Scientist: The target is a lipoprotein SmpA/OmlA domain-containing protein from the Telluria group.

Target sequence: MMRKLTAILLAGALLTACGMPQIHHTQLTALDKGLAPPDVVARLKLEPSVIHNAQADGRTFEFYQYRMNNGMQTDQYLIVFEGAKLVYWGYLDELRKHPDKALAAAAGQVASAVLAVR

Starting minibinder: NKLYIIKIFIYINIKTIKKNKKDLKIFDKQTKEQGMSKKQRKRERRNYIISMLMMLLKRILLQIIIIELL

Co-folded model of the target and the binder:
Amino acid sequence: MMRKLTAILLAGALLTACGMPQIHHTQLTALDKGLAPPDVVARLKLEPSVIHNAQADGRTFEFYQYRMNNGMQTDQYLIVFEGAKLVYWGYLDELRKHPDKALAAAAGQVASAVLAVR
Amino acid sequence: NKLYIIKIFIYINIKTIKKNKKDLKIFDKQTKEQGMSKKQRKRERRNYIISMLMMLLKRILLQIIIIELL
């Protein structure tokens, strides 16, 4: 009785765990460069938390922001489109250091808005 | 039959570990093809591995609970 009651309580606790909508790193292998935003949303099975737009050096970038969870912590994560095609993904701080100077500048422009999202 | 179910769970877990190793290679190739810096690739790889391990741990805990309910 005691062991079965303990197992039921553990199962109940695991099943009632709730959190904000998020993606996991294992979903990134489903993405390919060149995907359109609707295709990315379909493969991730989640709408972005926020969408940002920025222009740098005559190029236009669209950033889909997600909560990324590795099971231990949640970080803000960006999926980047140029010309409605997936070109990159990563963390804000890494995107700001990206070798493509236009992308890095665009990431810098949206940084405060990205960091303001809870 | 508790022993039979345990054998099935062990088999599934081993196959999952093998699949996870293969998927990690795909992930490593993907991040390299994107031109991620070495430092960024280490961060992405670390978080990918943690994500895989946490999902496997969650499954093992559920398997233990199922066995206890039998």
């Amino acid at each position: 009785m005691m062991r079965k009651l303990t197992a039921i309580l553990l199962a109940g606790a695991l099943l009632t765990a709730c959190g904000m909508p998020q993606i996991h790193h294992t979903q990134l292998t489903a993405l390919d460069k060149g995907l359109a935003p609707p295709d990315v949303v379909a493969r991730l099975k989640l709408e972005p938390s926020v969408i940002h737009n920025a222009q740098a050096d005559g190029r236009t970038f669209e950033f889909y922001q997600y909560r990324m969870n590795n099971g231990m912590q949640t970080d803000q994560y960006l999926i980047v489109f140029e010309g409605a095609k997936l070109v990159y993904w990563g963390y804000l701080d890494e995107l700001r250091k990206h070798p493509d100077k236009a992308l890095a500048a665009a990431a810098g422009q949206v940084a405060s808005a990205v960091l303001a999202v809870r | 039959n508790k022993l039979y179910i345990i054998k099935i769970f062990i088999y599934i877990n081993i196959k999952t570990i093998k699949k996870n190793k293969k998927d990690l290679k795909i992930f490593d190739k993907q991040t390299k093809e994107q031109g991620m810096s070495k430092k960024q690739r280490k961060r992405e790889r670390r978080n990918y591995i943690i994500s895989m391990l946490m999902m496997l741990l969650k499954r093992i805990l559920l398997q233990i609970i199922i066995i206890e309910l039998l």

Colleague: All structures and outcomes here come from comparing computed predictions, not from measurements.

Scientist: Can the binder mutation Gln34Asp be regarded as beneficial for engaging the target?

Colleague: No, it is predicted to be highly detrimental. Gln34, in the binder's first helix, rests against target Tyr88 and Trp89, whereas the mutant cannot be placed reliably. Aspartate is shorter and charged, probably a poor match for that aromatic surface. The starting design remains the current lead.

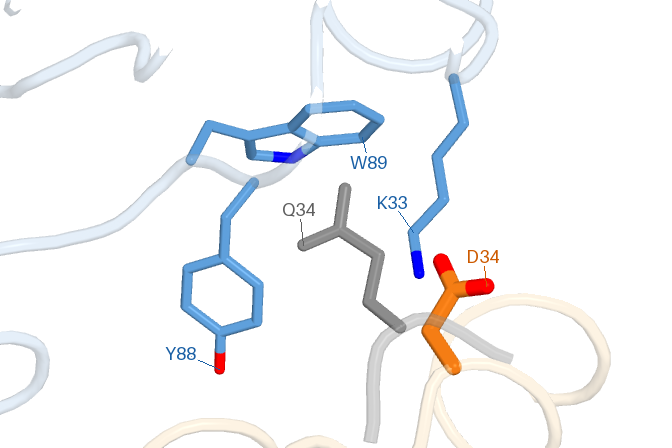
Gln34Asp overlaid on the earlier pose near target Lys33, Tyr88 and Trp89, with the old side chain gray, the new one orange and target residues blue. In every panel, a dashed line is a polar contact in that particular model; the text goes by what most predictions agree on, which may be fewer bonds.

Scientist: Do Lys39Glu and Tyr48Leu together help or hurt?

Colleague: They help predicted binding, and this mutant becomes the current lead. Both sit in the second helix. Position 39 has no stable target contact before or after. Leu48 keeps tyrosine's contacts with target His25 and Thr26 but leaves Thr29. Elsewhere, binder Phe27 loses its contacts, Asp23 reaches target Thr29, and binder Arg43 gains a salt bridge to target Glu94. The smaller leucine may let the helices settle differently, but neither mutation can be credited alone.

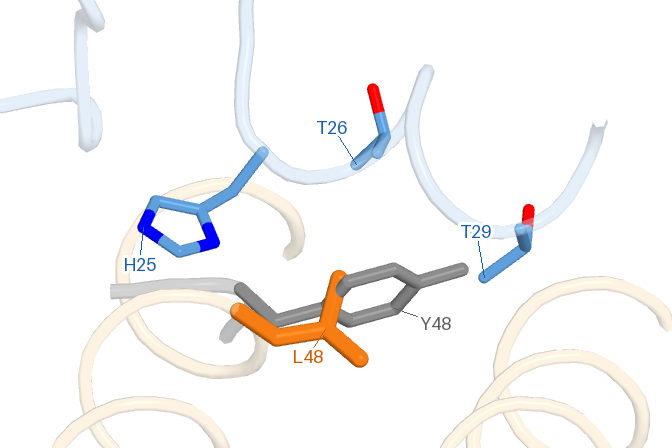
Tyr48Leu beside target His25, Thr26 and Thr29.

Scientist: Is Glu44Arg predicted to improve on the current lead?

Colleague: No, it is a large step backward. Glu44, in the second helix, hydrogen-bonds to target Tyr77 and lies against Tyr91 and Glu94. A positive charge might seem attractive beside the target's Glu94, yet the mutant has no dependable binding position. Arginine may be too long, and its side chain cannot accept a hydrogen bond from tyrosine.

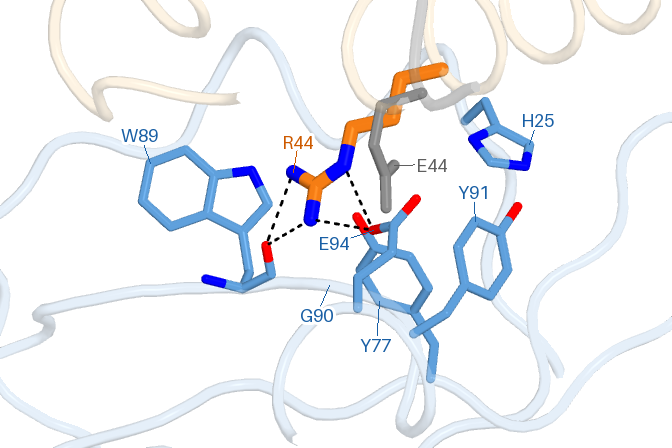
Glu44Arg among target His25, Tyr77, Tyr91 and Glu94.

Scientist: What does Glu44Trp do to the strength of the complex?

Colleague: It weakens it greatly in the prediction. Where glutamate bonds to target Tyr77, tryptophan yields no trustworthy arrangement. Aromatic neighbours apparently do not make this an aromatic site: the bulky ring probably crowds it while removing the hydrogen-bond acceptor.

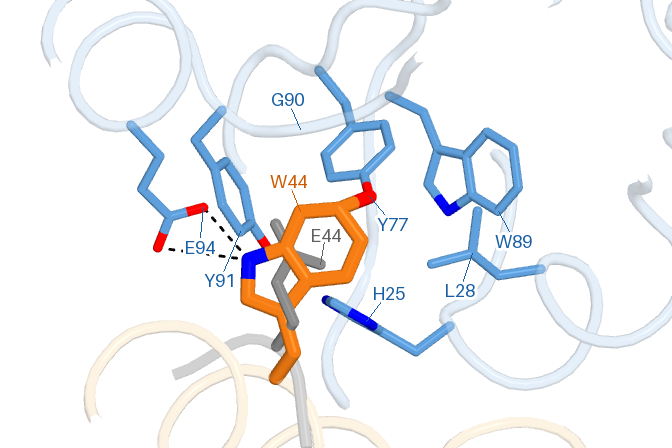
Glu44Trp among target His25, Tyr77, Trp89 and Tyr91.

Scientist: I'm thinking about Glu44Asp with Met54Ser. Worth it?

Colleague: Probably not; binding is predicted to fall sharply. Asp44 still bonds to target Tyr77, but trades packing with Tyr91 and Glu94 for His25 while staying near Glu94's negative charge. Farther along the second helix, Ser54 bonds to the backbone of target Gly71 but loses methionine's contact with Met72. Either shortening could be costly, and this mutant cannot separate them.

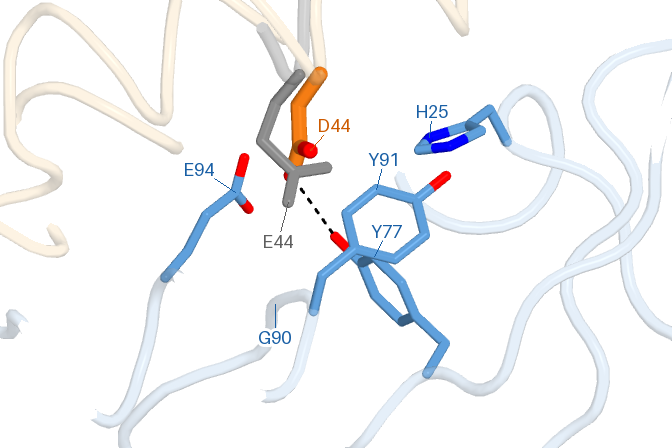
Glu44Asp near target His25, Tyr77, Tyr91 and Glu94.

Scientist: Does Ile50Arg make the binder less effective?

Colleague: No, it is predicted to be more effective, and it joins the current lead. Ile50, in the second helix, touches target Met72; arginine keeps that contact and extends to Gly71. Its long stem may lie along this target loop while its charged tip stays in water. The gain comes despite lost hydrogen bonds elsewhere, including those from binder Asn47 and Ser51 to target Asn70.

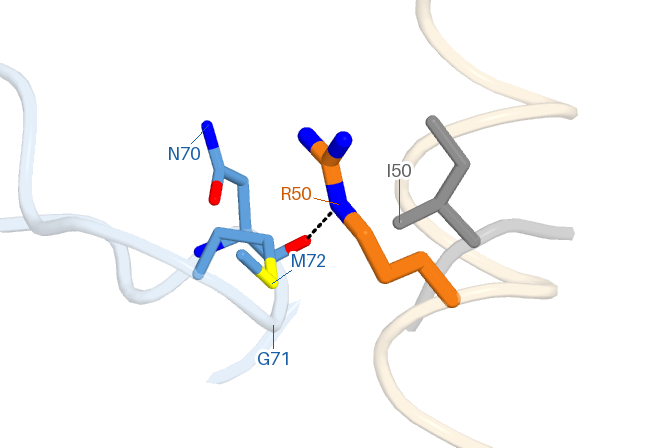
Ile50Arg beside target Asn70, Gly71 and Met72.

Scientist: Can Asp23Gln with Glu44Thr be considered beneficial?

Colleague: No, the pair is predicted to be very detrimental. In the current lead, first-helix Asp23 touches target Thr29, and Glu44 hydrogen-bonds to target His25 and Tyr77. The mutant finds no convincing placement. Threonine is probably too short to span those partners, though the change at 23 may contribute.

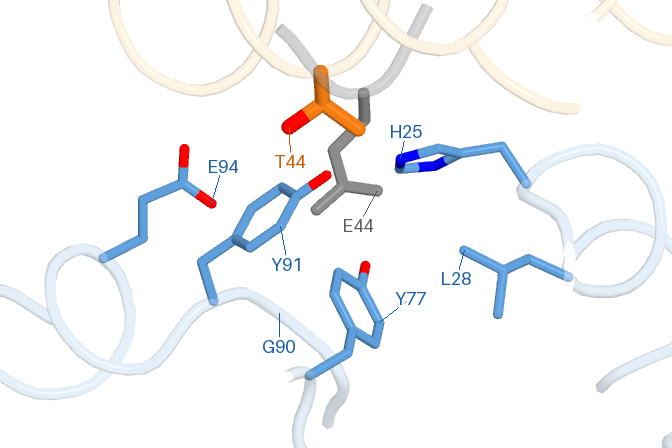
Glu44Thr among target His25, Leu28, Tyr77 and Tyr91.

Scientist: Does Asp23Met help or hurt?

Colleague: It hurts predicted binding. Methionine keeps aspartate's contact with target Thr29 and adds Thr26, so more contact is not automatically better. A greasy side chain may be less suited to the surroundings of these polar threonines.

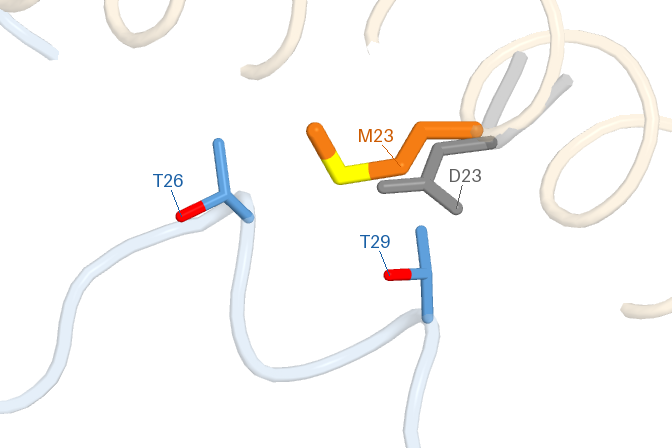
Asp23Met beside target Thr26 and Thr29.

Scientist: Is Asn47Ser expected to be an improvement on the current lead?

Colleague: No, a major step backward. Asn47, in the second helix, fits against target His25 and Asn70 and hydrogen-bonds to Tyr91. Serine retains only the His25 contact, and binder Gln40 also loses its bond to the backbone of target Trp89. Serine is polar too, but seems to lack the reach.

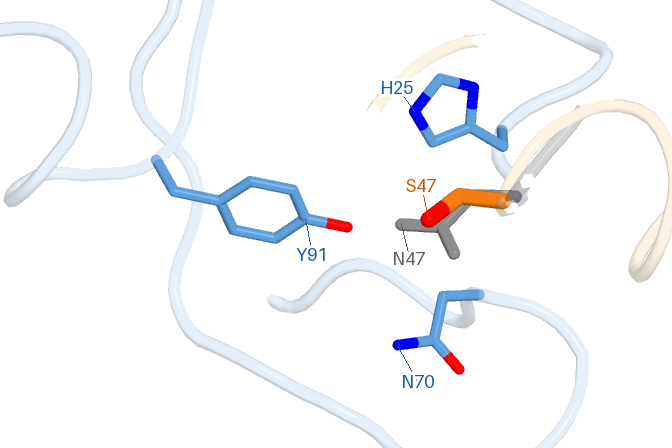
Asn47Ser among target His25, Asn70 and Tyr91.

Scientist: What does Gln30Thr do to the complex?

Colleague: It is predicted to weaken it substantially. Gln30, in the first helix, hydrogen-bonds to the backbone of target Leu28 and Leu31 and leans on Trp89. Threonine still meets Trp89, but those bonds disappear. Its short, branched side chain probably cannot stand in for a long amide.

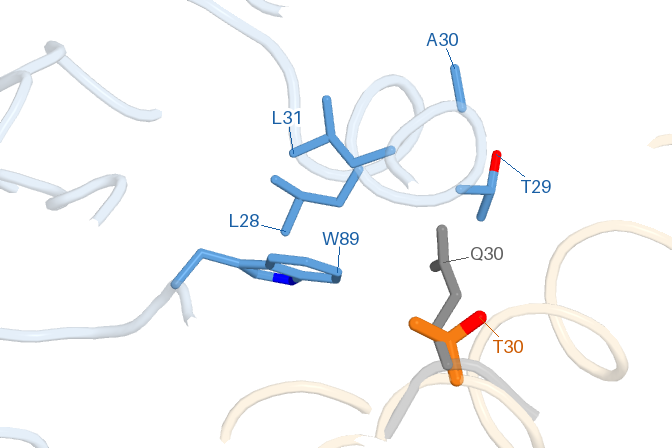
Gln30Thr near target Leu28, Leu31 and Trp89.

Scientist: How about Gln30Asn with Gln40Arg? Worth it?

Colleague: Probably not; expected binding drops steeply, and the binder's placement becomes uncertain. Asparagine may hold the amide short of the target backbone that Gln30 reaches. Gln40, in the second helix, bonds to the backbone of target Trp89 and touches Glu94, a fit that arginine could disrupt. Either mutation, or both, could be responsible.

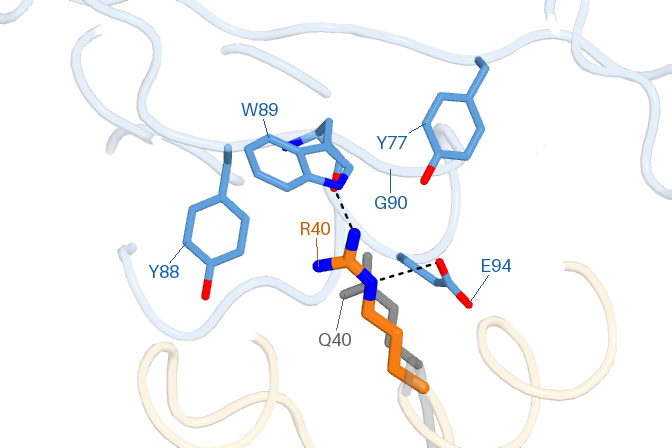
Gln40Arg near target Tyr88, Trp89 and Glu94.

Scientist: Do Asp23Glu and Arg50Gln render the binder less effective?

Colleague: Yes, less effective in the prediction. Glu23 turns a simple contact with target Thr29 into a hydrogen bond. Gln50 bonds to target Asn70 and keeps Met72, but gives up Gly71. New hydrogen bonds may do little more than replace bonds to water, and the loss cannot be assigned to one mutation.

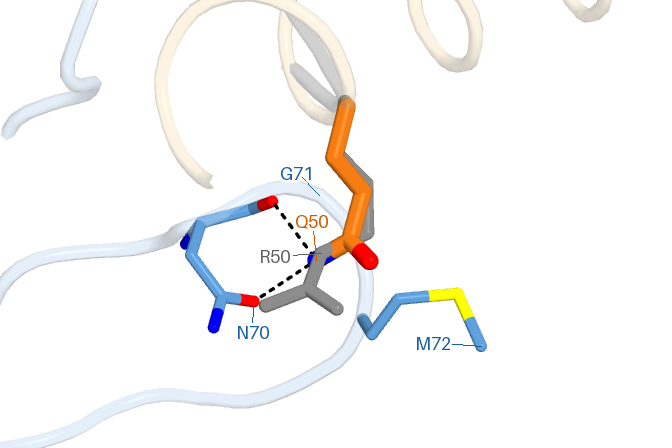
Arg50Gln beside target Asn70, Gly71 and Met72.

Scientist: Can Met36Gln be regarded as beneficial?

Colleague: No, it is computed to be strongly detrimental. Met36, in the loop between the binder's helices, only grazes target Trp89; glutamine brushes Tyr88 and Trp89. Meanwhile, binder Asp23 loses target Thr29, and binder Gln30 no longer rests on Trp89. Methionine may help position the first helix, since its own contact seems too light to explain the drop.

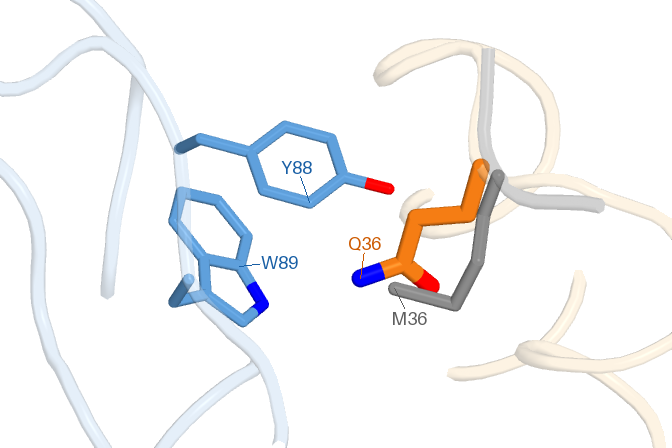
Met36Gln near target Tyr88 and Trp89.

Scientist: Does Glu33Ser help or hurt?

Colleague: It hurts modelled binding badly. At this first-helix position, both residues make only glancing contact with target Lys33. Losing a negative charge near that lysine, or serine's weaker preference for helices, might matter, but the contacts do not explain so large an effect.

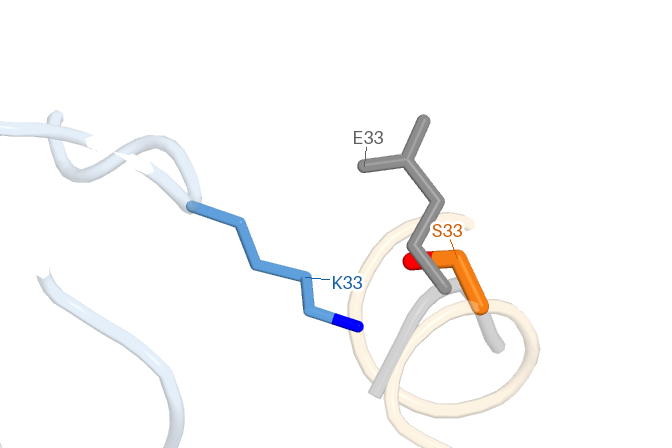
Glu33Ser near target Lys33.

Scientist: Is Glu44Asp on its own predicted to improve on the current lead?

Colleague: No, it is a long step backward. Glutamate bonds to target His25 and Tyr77, while this mutant has no reliable docking geometry. The charge is unchanged and the side chain just one carbon shorter, which suggests that the site depends on reach.

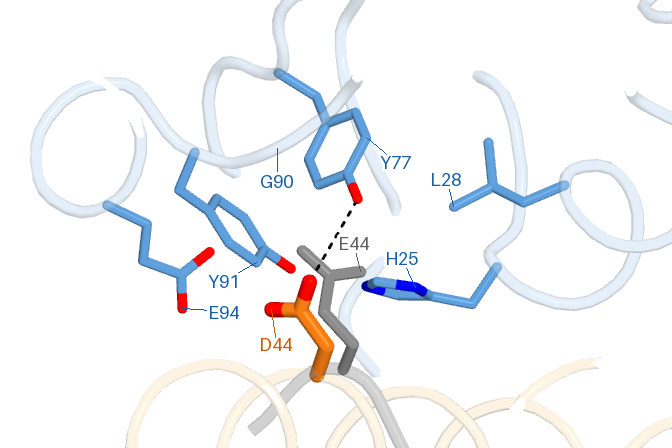
Glu44Asp among target His25, Leu28, Tyr77 and Tyr91.

Scientist: What does Leu48Asn do to the strength of the complex?

Colleague: It weakens it, according to the prediction. Leucine nestles against target His25 and Thr26. Asparagine instead hydrogen-bonds to the side chain and backbone of His25, and binder Gln40 loses its bond to target Trp89. This patch appears to prefer compact nonpolar cover to a polar partner.

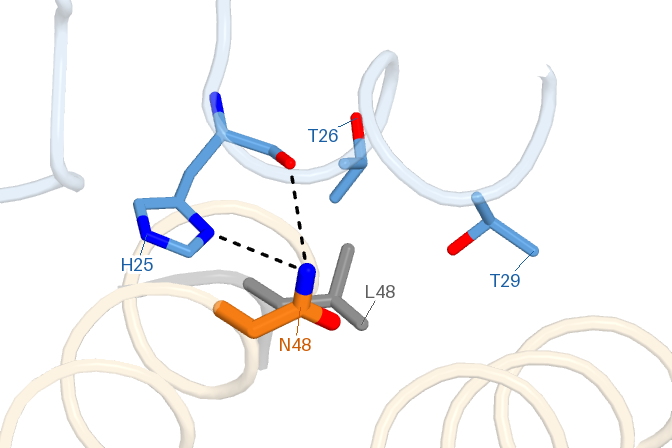
Leu48Asn beside target His25, Thr26 and Thr29.

Scientist: I'm wondering about Ser51Gln. Worth it?

Colleague: Probably not; a large fall in binding is predicted. Ser51, in the second helix, bonds to the backbone of target Gly71. Glutamine keeps that bond, adds one to target His24 and touches Thr26. Those contacts do not account for the loss, though a larger residue may keep the helix from seating closely.

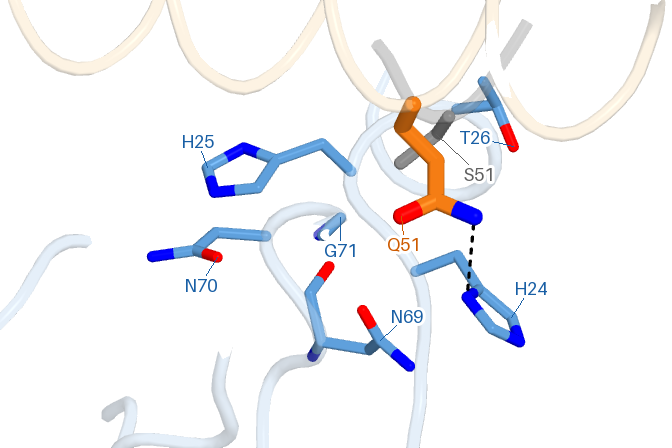
Ser51Gln among target His24, Thr26, Asn70 and Gly71.

Scientist: Does Gly35Glu make the binder less effective?

Colleague: No, it is predicted to bind more effectively, and this mutant becomes the current lead. Neither residue at this loop position makes lasting contact with the target, so any explanation is indirect. Replacing flexible glycine may steady the link between the helices, or the added negative charge may benefit a very positive binder.

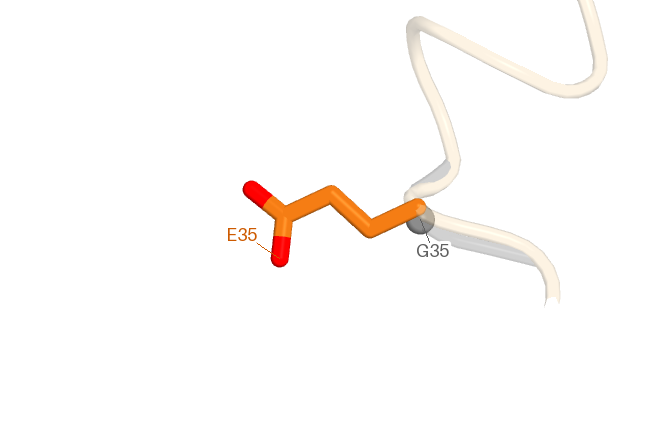
Gly35Glu, with no target residue near enough to be drawn.

Scientist: Can Ile26Val be considered beneficial for engaging the target?

Colleague: No, it is predicted to be inconsequential, so the current lead keeps isoleucine. Both residues touch target Thr29 from the first helix, suggesting that the extra carbon is dispensable. Elsewhere, binder Met55 gains contact with target Thr26, while binder Ser51 loses its bond to target Gly71.

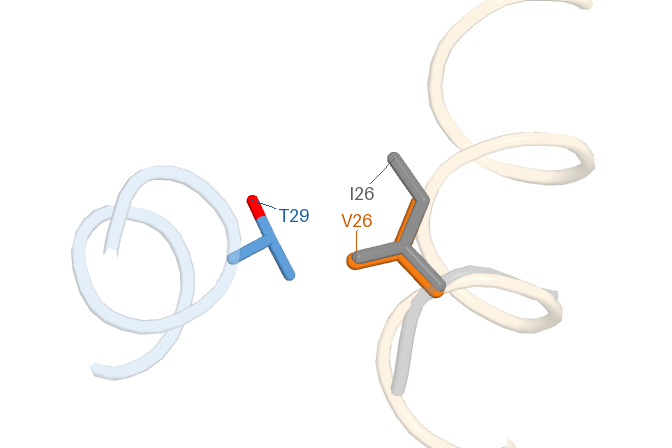
Ile26Val beside target Thr29.

Scientist: Which design comes out best overall?

Colleague: The one carrying Gly35Glu, Lys39Glu, Tyr48Leu and Ile50Arg. It is predicted to bind far better than the start, with a confidently modelled interface.

Final sequence: NKLYIIKIFIYINIKTIKKNKKDLKIFDKQTKEQEMSKEQRKRERRNLIRSMLMMLLKRILLQIIIIELL

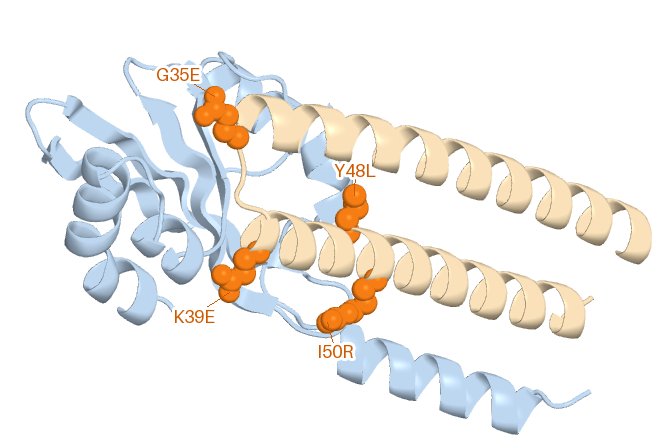
The whole final complex, with the target pale blue, the binder pale orange and side chains that differ from the start as orange spheres.

Scientist: So what does this target want from a binder?

Colleague: The predictions favor polar side chains of closely matched length at the centre. On the binder's first helix, Gln30 reaches the backbone of target Leu28 and Leu31, and Gln34 covers target Tyr88 and Trp89. On the second, Glu44 links target His25 and Tyr77, and Asn47 bonds to target Tyr91. Binder Gln40 bonds to target Tyr88, Trp89 and Glu94, and binder Arg43 pairs with target Asp93 and Glu94, though no mutant isolates either position.

Around that centre, they favor a compact hydrophobic leucine at 48 against target His25 and Thr26, a long arginine at 50 along target Gly71 and Met72, and a small serine at 51. They also favor keeping binder Asp23, Glu33 and Met36 and placing glutamate at 35, even though the last three make little or no contact.

They argue against replacing binder Glu44, since every mutant that does so fares far worse, and against shortening Gln30, Gln34 or Asn47. Extra contacts at 23 or new hydrogen bonds at 48 and 51 are no guarantee of better predicted binding.